# A minibinder for a DUF192 domain-containing protein

The target was a DUF192 domain-containing protein from *Thermodesulfitimonas autotrophica*.

Target sequence: MLVRVVNESSGNVLAEQAEVARSFGRRLKGLLLRRGLGPSEGLVIEPCNAIHTFFMLFPIDAVFYDFAGCVVAVFPYLVPFRCTPFVREAQGVVELPAGKVAATGTQPGDRLAFLPARFGG

Starting binder sequence: DNEEKELLETAAEQFIIFLKALKKQAKSPKDIKDLIDYLKKIAKSVKDKEENNESLKDVWEELRDEIKEIIKELKEELQ

This is the structural model for those sequences.
């Protein structure tokens, strides 16, 4: 399933096409992300309240949100071989190309919308 | 190097805590099997780092040993 992730508070799009991982096995696969994300791509992992970057080849941005879609924590430019803390309020996380949080001004308190991905097919 | 080793040790400790939290989320036999497969992939990657980095070998070896213990516990839960 692909979604478009929008920061409704700023009007900026975080990802035009983000995969959604909800089953335990798919969430594990999402936590072992080894390939890069393109500029319009993302990965939504739900439920999730912490991630790691062990054995990743590139930095990422991570945006944790609660059950209302409200951003509760951001971790910009998370380098390989790190873990985030456990984010107590988090329902899920959006993983994004490094730099996206800064480029969109995404911060705690912002509200995310998860919409059907838009594409010609 | 001493700073690099300390950073990795701290990250590895946090990573083990993270992996133990995943273990608690595995409820079905399928979840447990999926987690074992995930951990085996990580342990293989850790072993490659252990074999190719003499100065950090002990940190990688300890991480691999901790991951193997989690795998053992998960296999016991399947029985």
């Amino acid at each position: 399933m692909l979604v478009r992730v929008v920061n409704e508070s700023s009007g900026n799009v975080l990802a035009e096409q983000a995969e959604v991982a909800r089953s335990f096995g798919r969430r594990l696969k999402g936590l072992l992300l080894r390939r890069g994300l393109g500029p319009s791509e993302g990965l939504v992992i739900e439920p999730c309240n912490a991630i790691h970057t062990f054995f990743m080849l590139f930095p990422i941005d991570a945006v944790f949100y609660d059950f209302a879609g409200c951003v509760v924590a951001v971790f910009p430019y998370l380098v390989p071989f790190r873990c985030t803390p456990f984010v107590r309020e988090a329902q899920g996380v959006v993983e994004l190309p490094a730099g996206k949080v800064a480029a969109t001004g995404t911060q705690p308190g912002d509200r995310l919308a998860f919409l059907p991905a838009r594409f010609g097919g | 190097d001493n700073e690099e080793k300390e950073l990795l040790e701290t990250a590895a400790e946090q990573f083990i805590i993270f992996l133990k939290a995943l273990k608690k989320q595995a409820k079905s036999p399928k979840d447990i099997k999926d987690l074992i497969d995930y951990l085996k992939k990580i342990a293989k990657s850790v072993k490659d780092k252990e074999e190719n980095n003499e100065s950090l070998k002990d940190v990688w070896e300890e991480l691999r040993d901790e991951i193997k213990e989690i795998i053992k516990e998960l296999k016991e839960e399947l029985q």

All structures and effects on binding described here came from prediction, and none was measured.

## Step 1: L7W/F18T

Taken together, L7W/F18T appeared in the prediction to disfavor binding. In the binder's first helix, F18 had rested against the target's L31, A50, I51 and H52, whereas threonine only grazed A50 and F86. W7 settled against target R82, which leucine had hardly reached. Losing the ring's broad nonpolar surface probably outweighed that gain, and the starting sequence remained the working design.

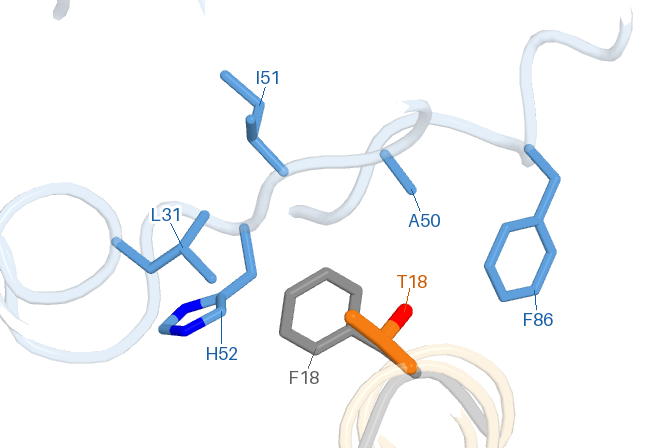
Binder F18T beside target L31, A50, I51, H52 and F86, with the old side chain gray, the new one orange and target residues blue. Only one of the repeated predictions is pictured each time, with dashes for its possible hydrogen bonds; some don't hold up in repeat predictions, and the text doesn't count them.

## Step 2: F18A/A26R

Under F18A/A26R, predicted affinity went down sharply. The binder adopted a different pose, in which A18 met target F24 instead of the patch the ring had covered. In the binder's loop, A26 had lain against F24, but arginine found no lasting partner. Two nonpolar contacts were disturbed at once, so neither mutation could be blamed alone.

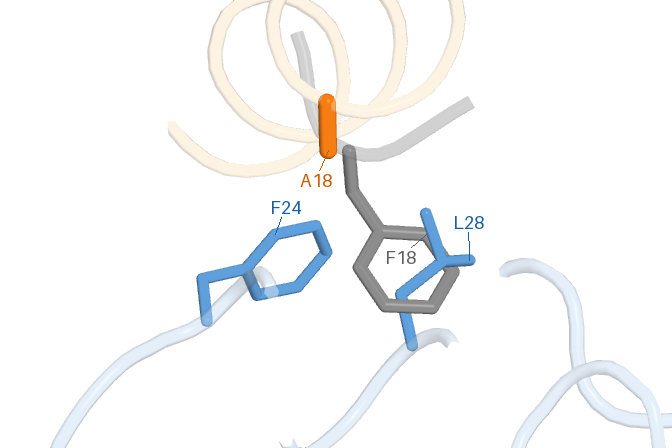
F18A with target F24 and L28, the old binder laid onto the new pose.

## Step 3: I17V/Q25Y

When I17V/Q25Y was tried, modelled binding dropped. V17 preserved isoleucine's contact with target F86. Y25 exchanged glutamine's hydrogen bond to target R27 for packing against F24, which binder D34 also reached, while binder L22 came away from target L28 and L31. The aromatic contact seemed a poor return for a hydrogen bond and a cluster of leucines.

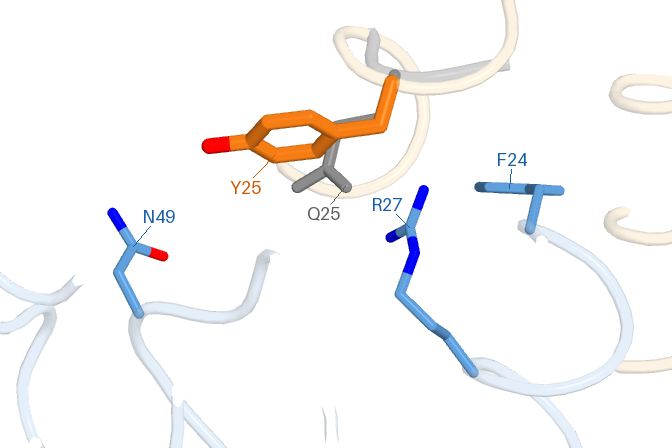
Q25Y with target F24, R27 and N49.

## Step 4: A12G/A21M

The A12G/A21M variant lost affinity in the model. Binder position 12 only brushed target F54 in either form, and M21 met target F86 as alanine had. Nearby target F55 gained a contact with binder I42 but lost one with W60. Glycine may have weakened the first helix, while the larger methionine found no additional partner.

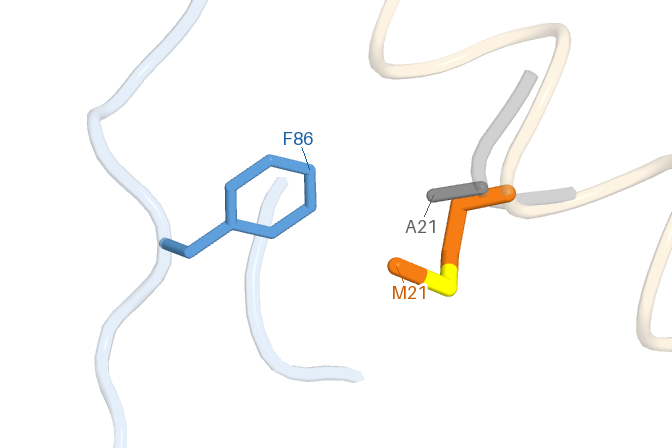
A21M with target F86.

## Step 5: Q25R/L63F

With the working design as the baseline, Q25R/L63F greatly lowered predicted affinity. R25 lost the hydrogen bond to target R27 and merely skimmed F24 and N49, and binder I17 left target F86. In the third helix, F63 pressed on target F54, which leucine had only grazed. New contacts from binder D34, K41 and I42 did not compensate. Both replacements of Q25 had now lost its hydrogen bond, suggesting that it mattered, and arginine may also have been repelled by R27.

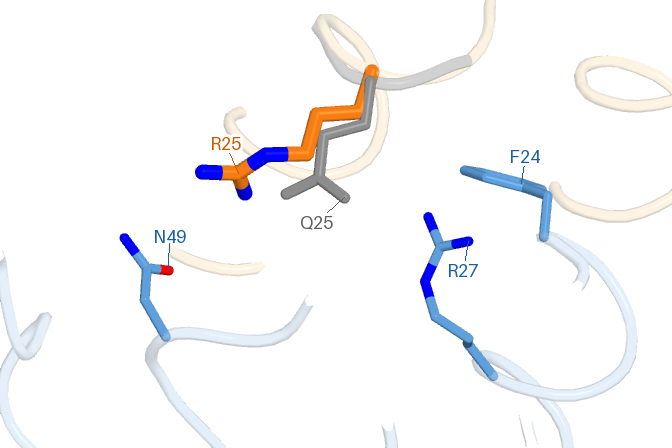
Q25R with target F24, R27 and N49.

## Step 6: L7Q

For the L7Q variant, the computed strength of binding persisted. Leucine and glutamine both made only glancing contact with target R82, so polarity seemed to matter little at this edge of the interface. The working design kept L7.

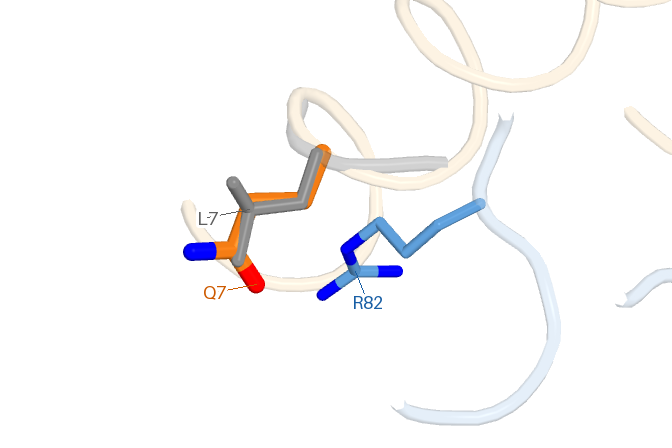
L7Q with target R82.

## Step 7: D31I/S45M

As a pair, D31I/S45M appeared to disfavor binding strongly in the model. In the binder's second helix, D31 had contacted target F24 and S45 had contacted F55. The variant could not be placed reliably on the target, leaving no new contacts to explain the result. Offering greasier side chains to two aromatic rings was evidently not enough.

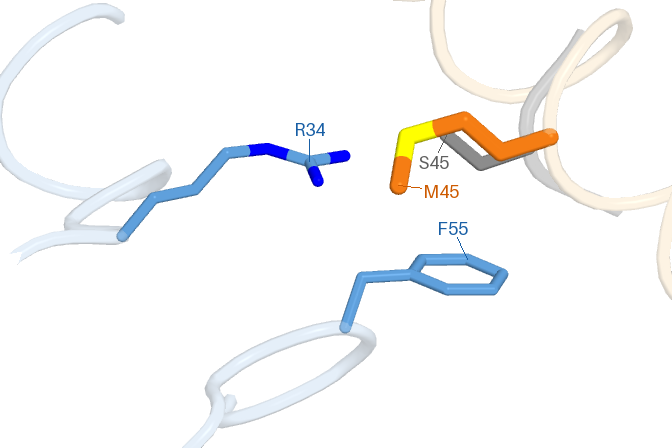
S45M with target R34 and F55, the variant laid onto the earlier design's pose.

## Step 8: I42H

Under I42H alone, predicted affinity went down. Binder I42 had lightly touched target F55, while histidine lay against both L32 and F55. The extra contact did not explain the decline, although burying a polar ring among nonpolar groups may have cost more than it returned.

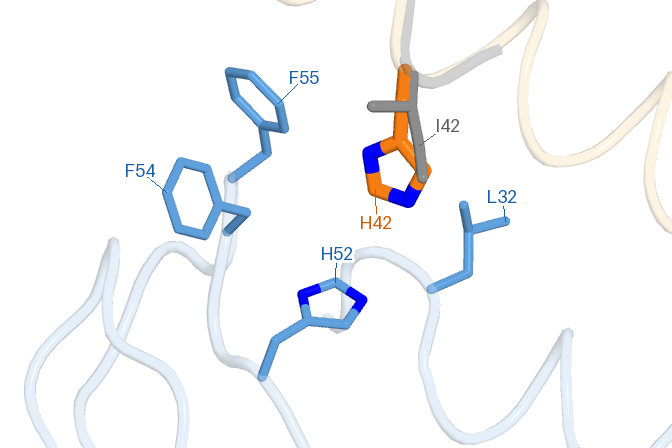
I42H with target L32, H52, F54 and F55.

## Step 9: S45K/V46S

With S45K/V46S, binding rose according to the model. K45 retained serine's contact with target F55 and also lay along target R34, despite their like charges. S46 largely gave up valine's contact with F55. Elsewhere, binder D34, K41 and I42 engaged target G25, L32 and F55, respectively.

Lysine's long hydrocarbon stem and a better-seated second helix may have helped, but the same three added contacts had accompanied a decline in step 5, so the cause remained uncertain. Both mutations entered the working design.

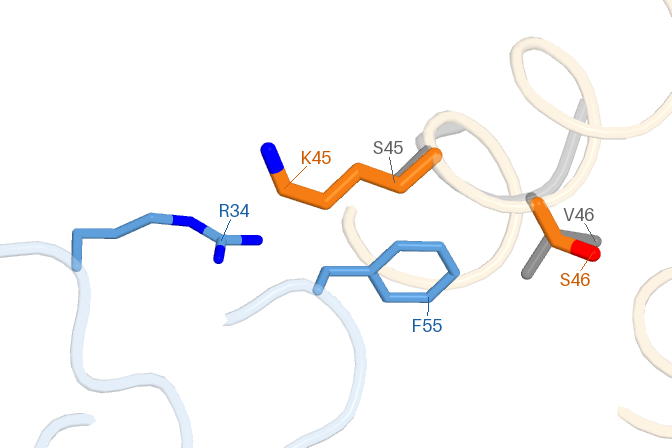
S45K/V46S with target R34 and F55.

## Step 10: F15L

The F15L variant gained predicted affinity. Leucine met the same target residues as phenylalanine, H52, F54 and C83, while binder I42 and L63 lost their packing against target F55 and F54, respectively. The contacts gave no clear reason for the gain, though a smaller, flexible side chain may have fitted this site more easily than a rigid ring. F15L was carried forward.

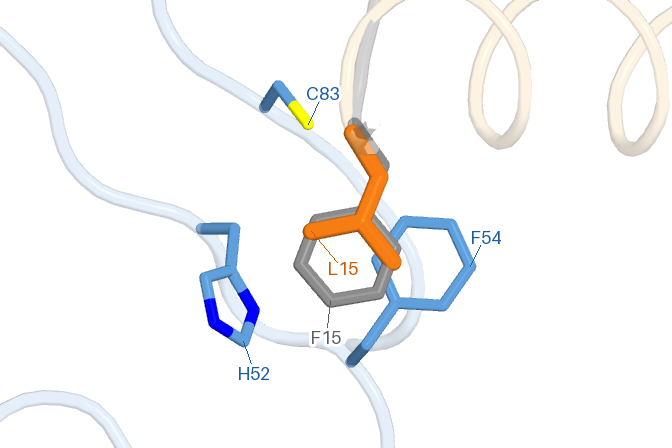
F15L with target H52, F54 and C83.

## Step 11: A11M/A26Y

Relative to the working design, A11M/A26Y lowered computed affinity. M11 added target R82 to alanine's contact with F54, and Y26 stayed on target F24. Binder K49 reached target F55, but binder L22 parted from target L31. Bulk in the loop may have loosened the neighboring leucine packing, although the two mutations were not separated.

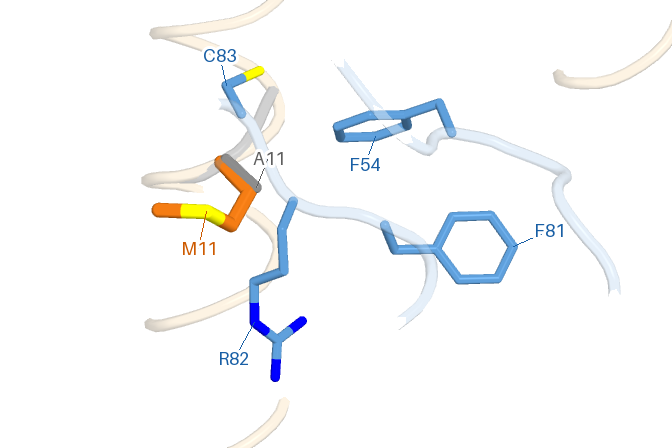
A11M with target F54, F81, R82 and C83.

## Step 12: K49R

For the K49R variant, the predicted strength of binding was essentially unchanged. Both binder side chains lay against target F81, consistent with either long, positively charged residue being able to cover an aromatic ring. K49 was retained.

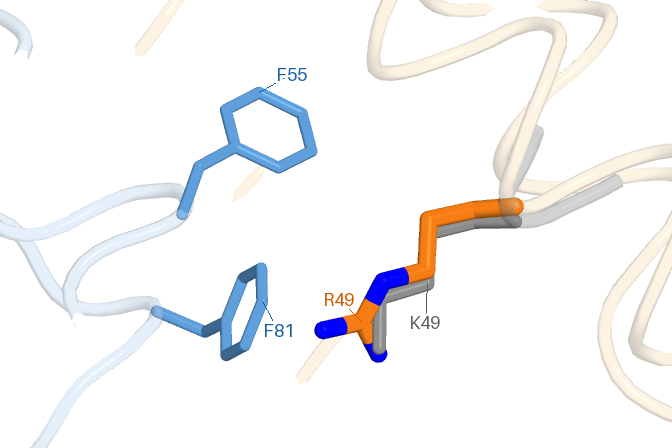
K49R with target F55 and F81.

## Step 13: F18H

Taken on its own, F18H appeared binding-neutral in the prediction. Histidine kept target A50, exchanged L31, I51 and H52 for C83 and F86, and formed a hydrogen bond to the backbone of T84. The new interactions apparently balanced the old, suggesting that this binder position could be satisfied in more than one way. F18 stayed in the working design.

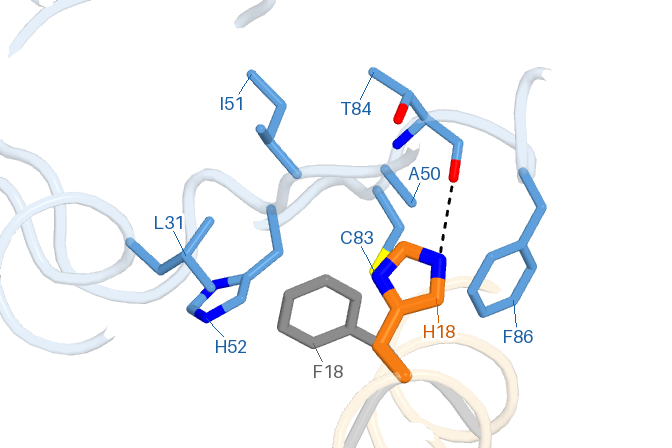
F18H with target L31, A50, I51, H52, C83, T84 and F86.

## Step 14: D31Y/L35V

Under D31Y/L35V, modelled affinity fell steeply. Binder D31 had touched target F24, and L35 had spanned F24 and L28, but the variant yielded no dependable pose. Valine is shorter than leucine and less suited to a helix, which may have contributed. As in step 7, however, D31 had also given way to a bulky, uncharged residue.

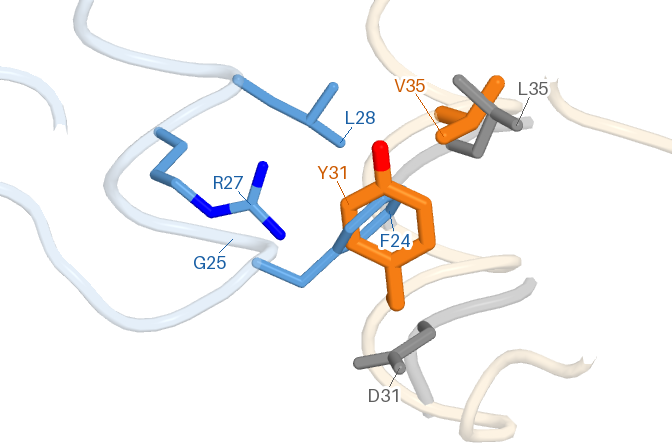
D31Y/L35V with target F24, G25, R27 and L28, the variant laid onto the earlier design's pose.

## Step 15: A26S/S46G

When A26S/S46G was tested, binding dropped in the model. Binder S26 still met target F24, and G46 remained at the fringe of target F55. These unchanged contacts did not account for the loss. Glycine may have destabilized the second helix, or serine may have suited the ring of F24 less well than alanine.

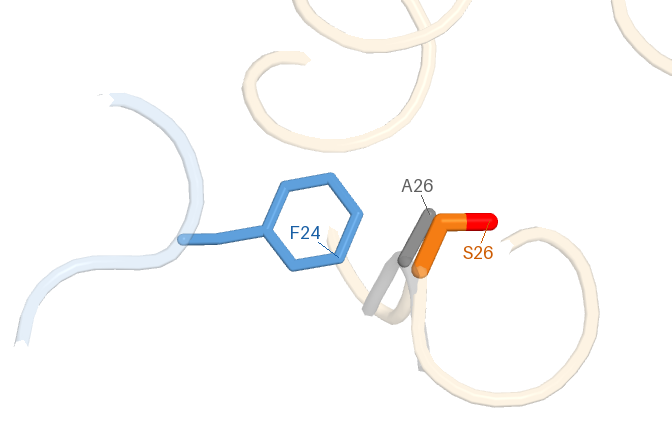
A26S with target F24.

## Step 16: D31E/L63M

The D31E/L63M variant kept its predicted affinity. Binder E31 held aspartate's contact with target F24 and preserved the negative charge. M63 reached both target F54 and F55, where leucine had only brushed F54, yet brought no evident net benefit. Neither mutation was adopted.

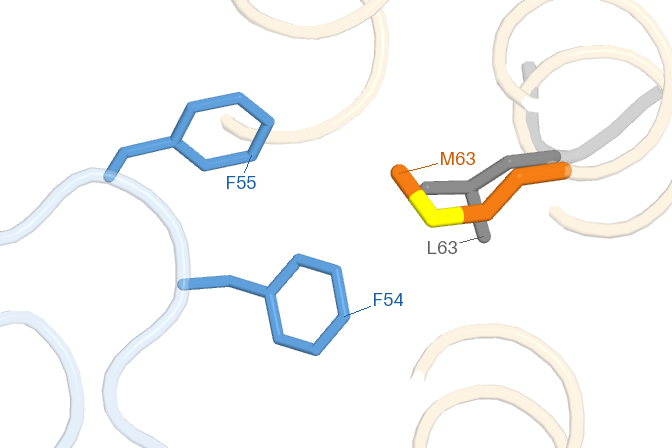
L63M with target F54 and F55.

## Step 17: A11Q/F18I

Against the working design, A11Q/F18I raised predicted affinity. Q11 kept target F54, added R82 and formed a hydrogen bond to the backbone of C83. I18 retained target A50 and traded L31, I51 and H52 for C83 and F86. Binder L7 and L63 also closed onto target R82 and F54, respectively.

Glutamine's amide offered a hydrogen bond that methionine had not made, while isoleucine supplied nonpolar bulk to the surface histidine had used. Either or both could have produced the gain, and both joined the working design.

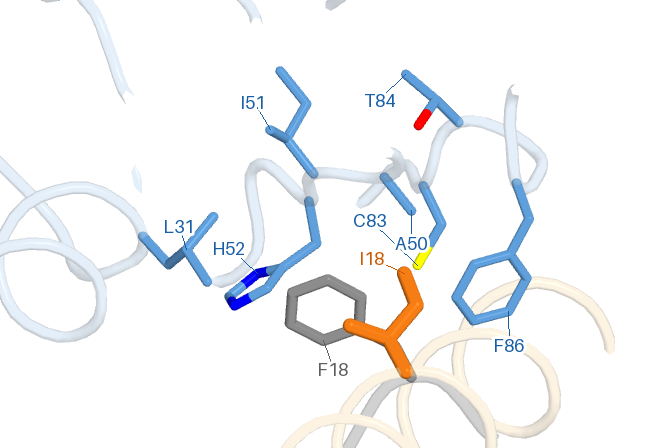
F18I with target L31, A50, I51, H52, C83, T84 and F86.

## Step 18: D34A/Y38E

For the D34A/Y38E variant, the computed strength of binding shrank. Binder A34 lost aspartate's contact with target G25 and only grazed L28. E38 still met target L28 and L32, but lacked tyrosine's contact with target L31 and its hydrogen bond to H52. A carboxylate among leucines was probably a poor substitute for a ring that could both pack and hydrogen-bond. The pair was not kept.

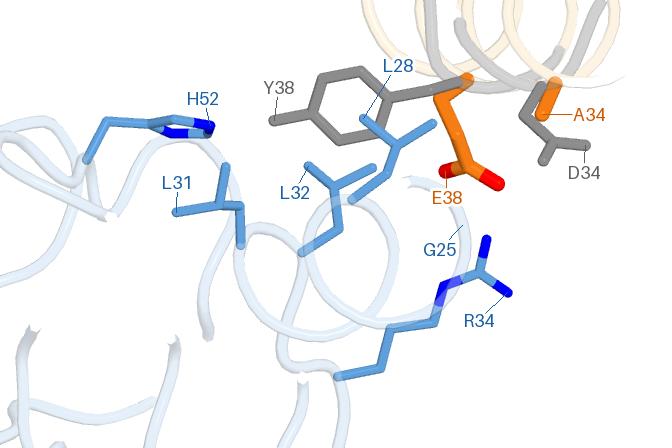
D34A/Y38E with target G25, L28, L31, L32, R34 and H52.

## The final design

The best design came from step 17 and carried A11Q/F15L/F18I/S45K/V46S. It was predicted to bind far better than the starting sequence, with a confidently modelled interface.

Final binder sequence: DNEEKELLETQAEQLIIILKALKKQAKSPKDIKDLIDYLKKIAKKSKDKEENNESLKDVWEELRDEIKEIIKELKEELQ

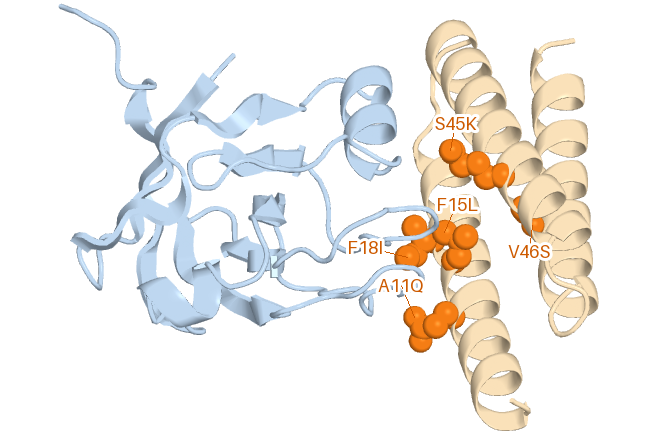
The final complex, with the target pale blue, the binder pale orange and side chains that differ from the start as orange spheres.

## What the target wants from a binder

The predictions favored nonpolar packing supported by a few hydrogen bonds. Along the target's loops, they favored leucine at binder position 15, against H52 and F54, and a substantial side chain at 18, which did not have to be aromatic. The best combination paired I18 with Q11, which bonded to the target backbone, as did binder Q14. Binder I17 and A21 covered target F86.

Around the target's helical F24, R27, L28 and L31, the favored binder residues were leucine at 22 and 35, alanine at 26 and an acidic residue at 31. Binder Q25 and Y38 supplied hydrogen bonds to target R27 and H52. The target's F54, F55 and F81 were covered by binder W60, helped by L63, K45 (introduced with S46) and lysine or arginine at 49.

The predictions disfavored histidine at binder position 42. They also disfavored variants with small residues at 18, glycine within a helix, bulky uncharged residues at 31, or replacements of Q25, A26 or Y38, although all of these came from paired mutations. Added contacts alone were an unreliable guide to predicted affinity.